User: The target is platelet-activating factor acetylhydrolase IB subunit alpha1.

Target sequence: MSAEDSNPAATPTLREDIEGDARWMSLHNRFVSDSKDKEPDVLFVGDSLIQLLHQFGIWRQLFSPLHALNFGVGGDATQHVLWRLSNGELDNISPKVVVLWVGTFNYAHTPEQICGGIMAIVQVIKNKLPNSRTVVLGLLPRGKSPNLRRERNAAVNQLVQEAVTSLPHASFLNVDPGFVHSNGSISHQDMYDYLHLTPQGFQAVCDPLHAHLKTMLEKPAEN

Starting nanobody, numbered sequentially along its chain: QLQLVESGGGLVQAGGSMRLSCAASGTDFILLMGWHRQAPGKQRELVARIGRFETKYDDSVKGRFTISRDNTKNTVYLQMNSLKVEDTAVYYCAATNDFLRTRLSDKSYWGQGTQVTVSS

A model of the two together, with the target as the first chain:
């Protein structure tokens, strides 16, 4: 069976410890420990966008009151999140809602592969947390000017949006407030390095997300 | 259940052209579609596959065959030009929603196959 026979974005993968300091595994082990001590209603899982969100005041204002737990790890691709969730981070919690935001760091993968990775994560969440509902956040455009990563992220969003329509336990939410201006540019006032959100950029994403989550938490789960 | 209905195939002279089509029913979303072929005494091998945004061709058909897809009809087409005798095989349409693999596999849905014979 050739290397093409498996989707690398959907194959649980440990993050390579390039720096030799075990930071990725230490974060994972902390999340496993947190899962034993906490009873979240909402779980956030993803890459550096999710991790960074935890460091701003908007987290305390909007998501701490929802009893949210944050399992973001900087730079993670779909296969890394898939490994973490398959290896203990979900084992001791029962959140009502899981917010998933991952895929922009899958640099070597096609839109189909990234969609497959996201759907594999959704499946693991369903298997381990059968009473939860998963909200998959759309990937954001990135880069100061038009580029192929914007096109790939948009293609992933289109595939994921279509793929989740048949799943009663998952939904797609486009969280882009219009970061690309009419001239094709993204402002550093919204994304300080044209990828990671400023507090202003997070406010624009998180206000509608918070409203969406409040509505979900006030409704009974559908069978 | 996903069902595949193939059309096309037959006899053609070397250098000629032929178009295969395959319509899928039973679902609104299909991740990958395409064709494999099997010559007598040989293993089934990829000819071409197509997702929503990417395509892949076997090296032996690049530049001669074109795969395309109409998502509104869930139909995949294979335009085969400059046909050679070695293209003679049974051509099998396939489709999958297998997110764990990026290819058409034995776990895909397969059509019944259609014979393509290229005479010299």
């Amino acid at each position: 069976m050739s290397a093409e026979d498996s989707n690398p974005a959907a194959t649980p993968t440990l993050r390579e410890d390039i720096e030799g300091d075990a930071r990725w595994m230490s974060l994972h082990n902390r999340f496993v420990s947190d899962s034993k001590d906490k009873e979240p209603d909402v779980l956030f899982v993803g890459d550096s966008l999710i991790q960074l969100l935890h460091q701003f005041g908007i987290w305390r204002q909007l998501f701490s009151p929802l009893h949210a737990l944050n399992f973001g790890v900087g730079g993670d691709a779909t296969q890394h999140v898939l490994w973490r969730l398959s290896n203990g981070e979900l084992d001791n919690i029962s959140p009502k809602v899981v917010v998933l935001w991952v895929g922009t760091f899958n640099y070597a993968h096609t839109p189909e592969q990234i969609c497959g990775g996201i759907m594999a994560i959704v499946q693991v969440i369903k298997n381990k947390l059968p009473n939860s509902r998963t909200v998959v956040l759309g990937l954001l455009p990135r880069g100061k000017s038009p580029n192929l990563r914007r096109e790939r992220n948009a293609a992933v969003n289109q595939l994921v949006q279509e793929a989740v329509t048949s799943l009663p336990h998952a939904s797609f939410l486009n969280v882009d407030p219009g970061f690309v201006h009419s001239n094709g540019s993204i402002s550093h006032q919204d994304m300080y390095d044209y990828l990671h959100l400023t507090p202003q950029g997070f406010q624009a994403v998180c206000d509608p997300l918070h409203a969406h989550l409040k509505t979900m938490l006030e409704k009974p789960a559908e069978n | 259940q996903l069902q595949l209905v193939e059309s096309g195939g037959g006899l053609v002279q070397a250098g000629g052209s032929m178009r295969l089509s395959c319509a899928a029913s039973g679902t609104d979303f299909i991740l990958l579609m395409g064709w494999h072929r099997q010559a007598p005494g040989k293993q089934r091998e990829l000819v071409a596959r197509i997702g929503r945004f990417e395509t892949k061709y076997d090296d032996s058909v690049k530049g001669r065959f074109t795969i395309s897809r109409d998502n509104t009809k869930n139909t995949v087409y294979l335009q085969m030009n400059s046909l050679k005798v070695e293209d003679t095989a049974v051509y099998y349409c396939a489709a999958t929603n297998d997110f764990l693999r990026t290819r058409l596999s034995d776990k895909s849905y397969w059509g019944q196959g259609t014979q393509v014979t290229v005479s010299s």

Advisor: All structures and binding effects discussed here are computed predictions, not measurements.

User: The first design makes R49Y, G51N and T102Y in the binder. Arg49 has no steady contact, Gly51 grazes target Glu112, and Thr102 hydrogen-bonds to the target's Glu4 backbone while touching Asn7 and Gln113. What happens?

Advisor: It underperforms the starting design in silico, with no reliable binding pose. The larger side chains at 51 and 102 may crowd the interface.

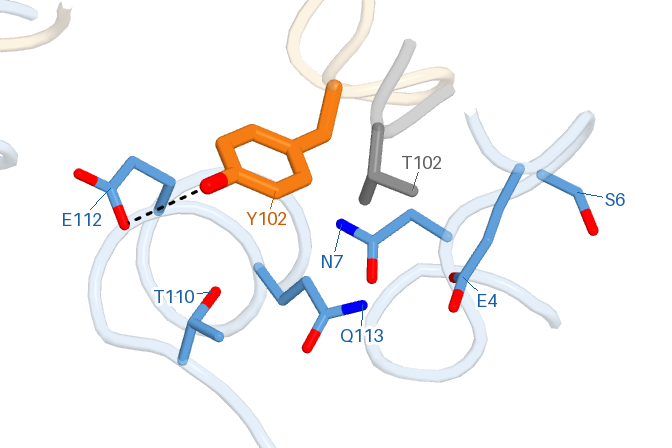
T102Y is shown near target Glu4, Asn7 and Gln113, with the old side chain gray, the new one orange and target residues blue. Each close-up shows one of several predicted models, with close polar atoms joined by dashes; a bond that most other predictions lack is treated as absent in the text.

User: What about R103S, S105N and D106S in CDR3? Only Arg103 has steady contacts, lying against target Glu4 and forming a salt bridge with Asp5.

Advisor: The modelled interaction gets stronger, and all three substitutions carry forward. Ser103 hydrogen-bonds to target Asp5, while the other two still lack steady partners. The salt bridge seems dispensable, though no single change can take the credit.

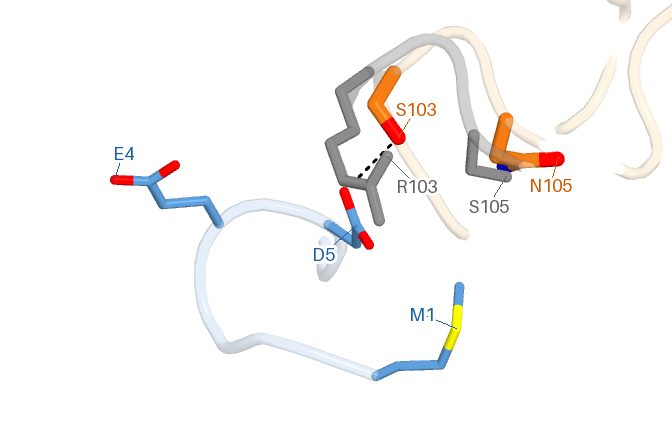
R103S and S105N appear with target Met1, Glu4 and Asp5.

User: How do F29L and L31Y fare in CDR1? Phe29 rests against target Leu159 and Glu162, and Leu31 against target Glu112.

Advisor: This design badly underperforms the best design so far in silico and cannot be placed with confidence. Tyrosine may be too bulky beside the target's Glu112 helix, but F29L could also contribute.

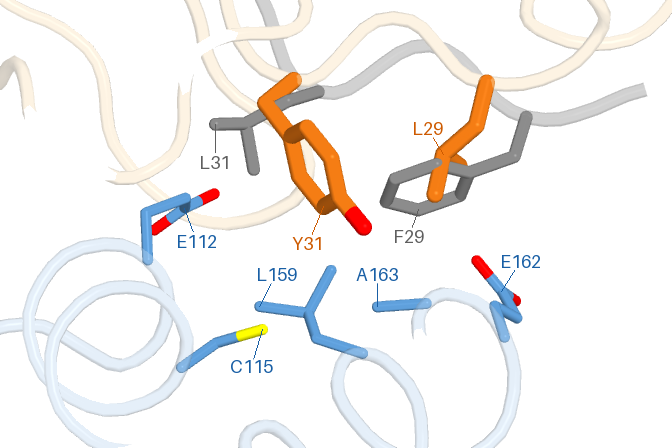
F29L and L31Y are drawn with target Glu112, Leu159 and Glu162.

User: Consider F99Y, R101A and S106D. Phe99 touches target Cys115, Gly116, Met119 and Ala163, and its backbone hydrogen-bonds to Asn7. Arg101 meets target Met1 and Asp5, while Ser106 has no regular partner.

Advisor: The modelled interaction gets much weaker, and no dependable pose emerges. One possibility is that tyrosine's hydroxyl suits this largely nonpolar patch between target helices poorly.

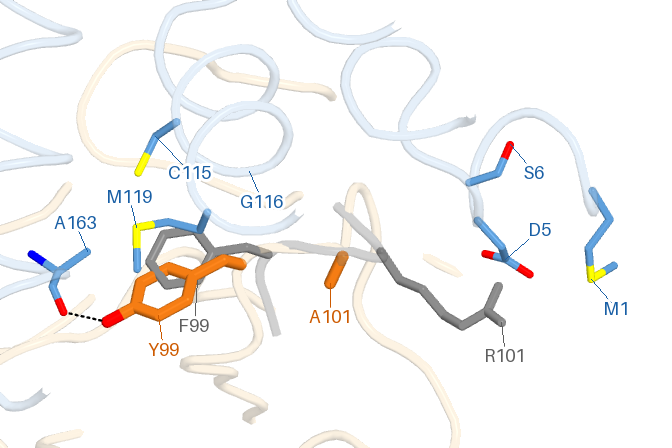
F99Y and R101A appear with target Met1, Asp5, Cys115 and Met119.

User: And F29L, F53K and R101L? Phe53 in CDR2 nestles among target Pro111, Glu112, Ala155, Gln158 and Leu159, its backbone hydrogen-bonding to Glu112. Phe29 touches target Leu159 and Glu162, and Arg101 target Met1 and Asp5.

Advisor: In silico, it underperforms by a wide margin, and its placement is uncertain. Burying a charged lysine where the ring sat is plausibly costly, although that change is not isolated.

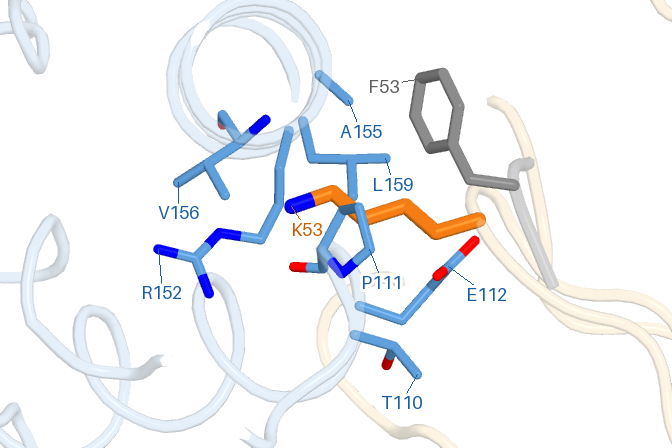
F53K is overlaid on the earlier design's pose, near target Pro111, Ala155 and Leu159.

User: What do L31F and T102R do? Leu31 contacts target Glu112, and Thr102 sits against target Asn7 and Gln113.

Advisor: They make the modelled interaction far weaker, leaving no trustworthy pose. Both positions have also taken tyrosine in losing designs, which hints at limited room.

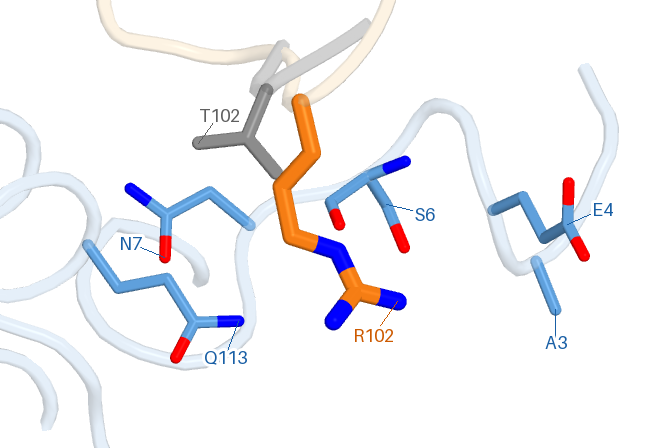
T102R is shown with target Glu4, Asn7 and Gln113.

User: Another design combines F99W, T102S and S103Y. Phe99 covers the target patch around Cys115 and Met119, Thr102 touches target Asn7 and Gln113, and Ser103 hydrogen-bonds to target Asp5.

Advisor: It underperforms the best design so far in silico. Its contacts cannot be read reliably, but tryptophan may overfill the patch, and serine lacks threonine's methyl group for packing.

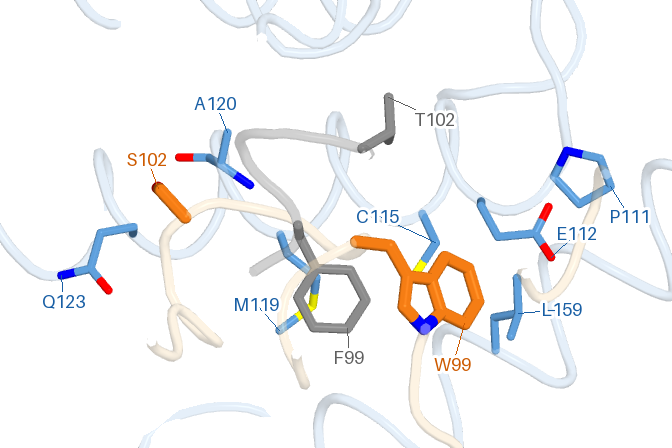
F99W and T102S are laid onto the earlier pose beside target Glu112, Cys115 and Met119.

User: What follows from F53L, E54A and S103Y? Phe53 spans the target helices bearing Pro111 and Leu159. Glu54 hydrogen-bonds to target Thr110 and, through its backbone, to the like-charged Glu112. Ser103 bonds to target Asp5.

Advisor: The modelled interaction weakens sharply, with no convincing pose. Leucine may fill the ring's space incompletely, and alanine cannot make a side-chain hydrogen bond to target Thr110.

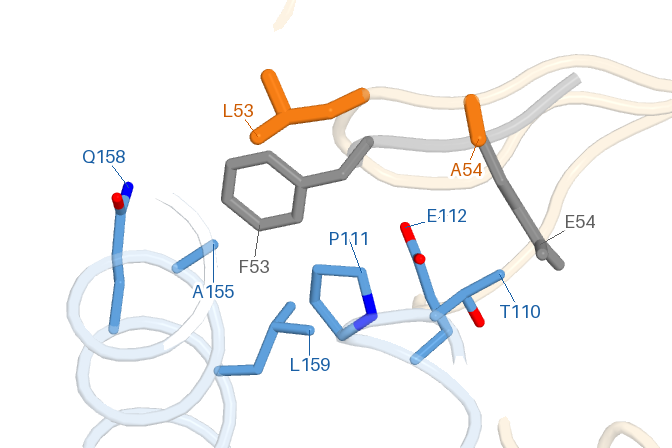
F53L and E54A are superimposed on the earlier pose with target Thr110, Pro111 and Leu159.

User: How about R52Y and E54R? Arg52 forms a salt bridge with target Glu162 and touches Leu159, while Glu54 bonds to target Thr110. Both backbones hydrogen-bond to target Glu112.

Advisor: The pair heavily underperforms in silico, and the binding geometry is unresolved. A positive charge near target Glu112 looks attractive, but losing the salt bridge or the Thr110 bond may outweigh any benefit.

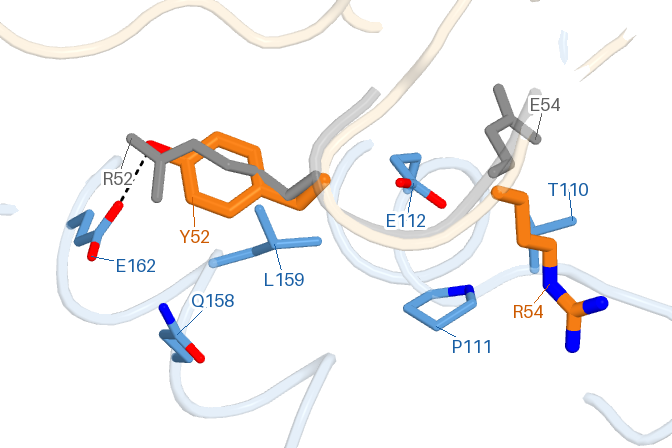
R52Y and E54R appear with target Thr110, Glu112 and Glu162.

User: Take E54K, F99M and L100H. Glu54 engages target Thr110 and Glu112, and Phe99 the target's Cys115 patch. Leu100 touches target Ala120 and pairs its backbone with that of Asn7.

Advisor: Here the modelled interaction gets weaker, and the pose is unreliable. Charge reversal at 54 again accompanies a loss, though removing the ring at 99 or adding polarity at 100 could equally be responsible.

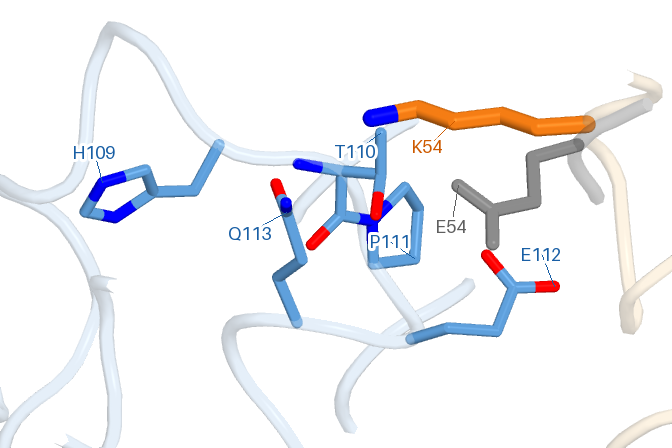
E54K is placed on the earlier pose near target Thr110, Glu112 and Gln113.

User: What about F53I and R101K? Phe53 lies among target Pro111, Glu112, Ala155, Gln158 and Leu159, and Arg101 against target Met1 and Asp5.

Advisor: This design greatly underperforms in silico and yields no credible pose. Hydrophobicity at 53 and charge at 101 are preserved, so shape probably matters, perhaps that of the flat phenyl ring.

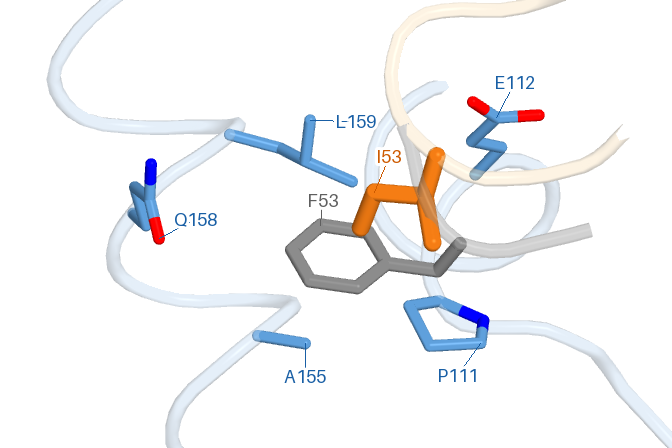
F53I is drawn among target Pro111, Ala155 and Leu159.

User: How do S103H and L104F compare? Ser103 hydrogen-bonds to target Asp5, and Leu104 has no lasting contact.

Advisor: Together they outperform the best design so far in silico, and both are kept. His103 lies against target Asp5 and hydrogen-bonds to its backbone, while Phe104 finds no steady partner. However, binder Leu31 loses its packing against Glu112, Arg52 its salt bridge to Glu162, and Leu100 its backbone bond to Asn7, so the contacts do not fully explain the gain.

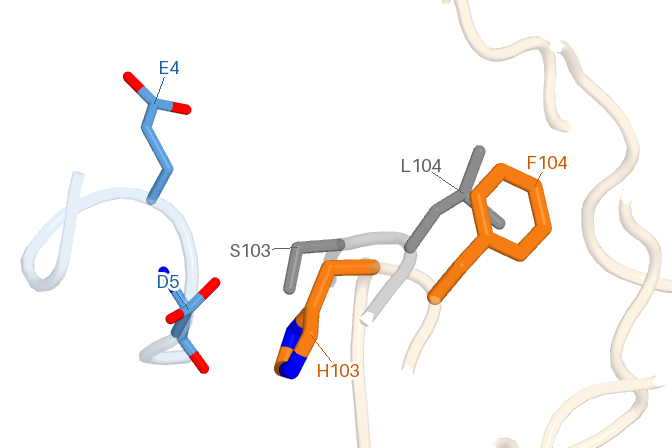
S103H and L104F appear with target Glu4 and Asp5.

User: What happens with F29K and L100I? Phe29 now touches target Glu162, and Leu100 target Met119 and Ala120.

Advisor: The modelled interaction gets much stronger, making this the best design so far. Lys29 hydrogen-bonds to target Thr165. Ile100 keeps leucine's packing partners, and its backbone bonds to target Asn7. Binder Arg49 gains a salt bridge to target Glu4, and Arg52 regains its bridge to Glu162. His103 shifts its packing from target Asp5 to Glu4, and Phe53 loses target Gln158.

Lysine may suit this polar, acidic edge, and branched isoleucine may steady CDR3, but their effects cannot be separated.

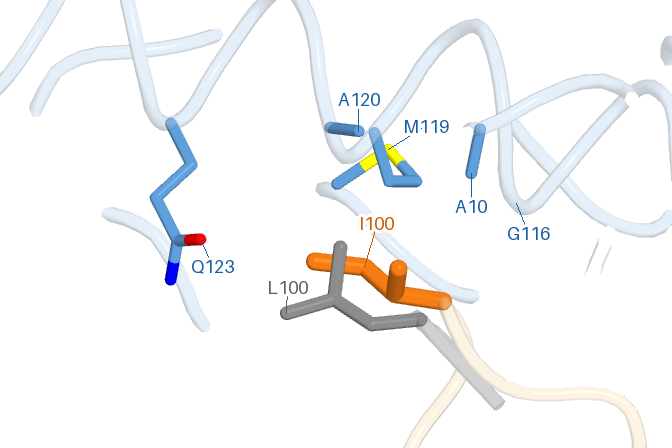
L100I is shown with target Met119, Ala120 and Gln123.

User: And L31I with F99L? Leu31 only brushes target Glu112 and Leu159. Phe99 contacts target Cys115, Glu162 and Ala163, and pairs its backbone with that of Gly116.

Advisor: The design underperforms in silico, so neither substitution stays. Ile31 remains marginal. Leu99 touches target Glu112 and Cys115 and bonds to Asn7 through its backbone, but no longer reaches Glu162 or Ala163. Binder Arg49 also loses its salt bridge. The phenyl ring probably spans the two target helices better than leucine.

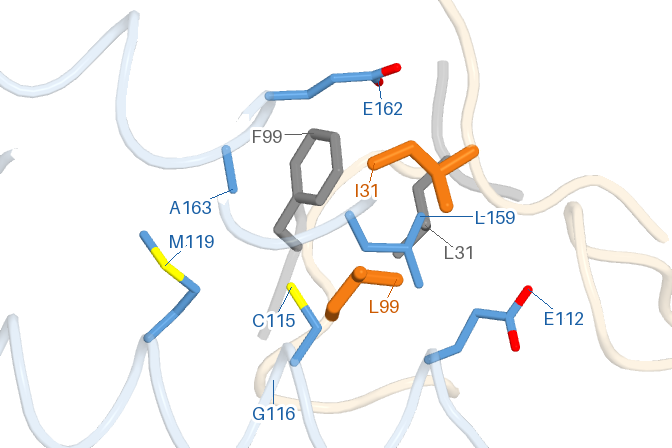
F99L and L31I appear with target Glu112, Cys115, Glu162 and Ala163.

User: Which design is best overall, and what does this target want?

Advisor: The best carries F29K, L100I, R103H, L104F, S105N and D106S. It far outperforms the start in silico, with a confidently predicted interface.

Its sequence: QLQLVESGGGLVQAGGSMRLSCAASGTDKILLMGWHRQAPGKQRELVARIGRFETKYDDSVKGRFTISRDNTKNTVYLQMNSLKVEDTAVYYCAATNDFIRTHFNSKSYWGQGTQVTVSS

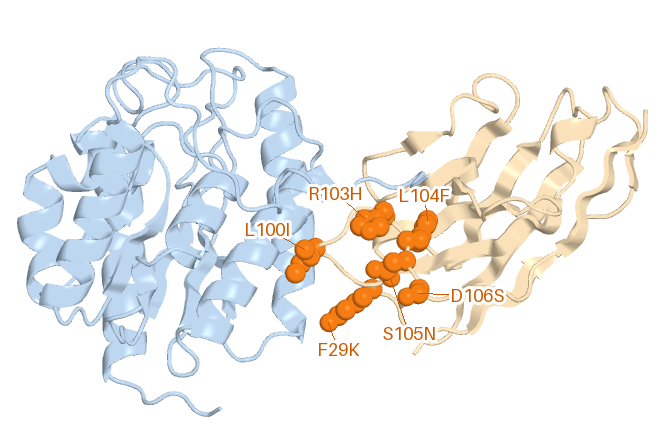
The whole final complex shows the target in pale blue, the binder in pale orange and side chains that differ from the start as orange spheres.

The predictions favor phenylalanine at binder positions 53 and 99, bridging the target helices, with nonpolar Ile100 against target Met119 and Ala120. Around this core, they favor Arg52 and Arg49 pairing with target Glu162 and Glu4, and Glu54 bonding to target Thr110 despite the nearby negative charge. Polar Lys29 and His103 suit the edges, at target Thr165 and Asp5.

They disfavor bulkier replacements for binder Leu31 and Thr102, positive charge at 54, and exchanging Phe53 or Phe99 even for similar residues. Because every design changes several positions, these preferences remain inferences.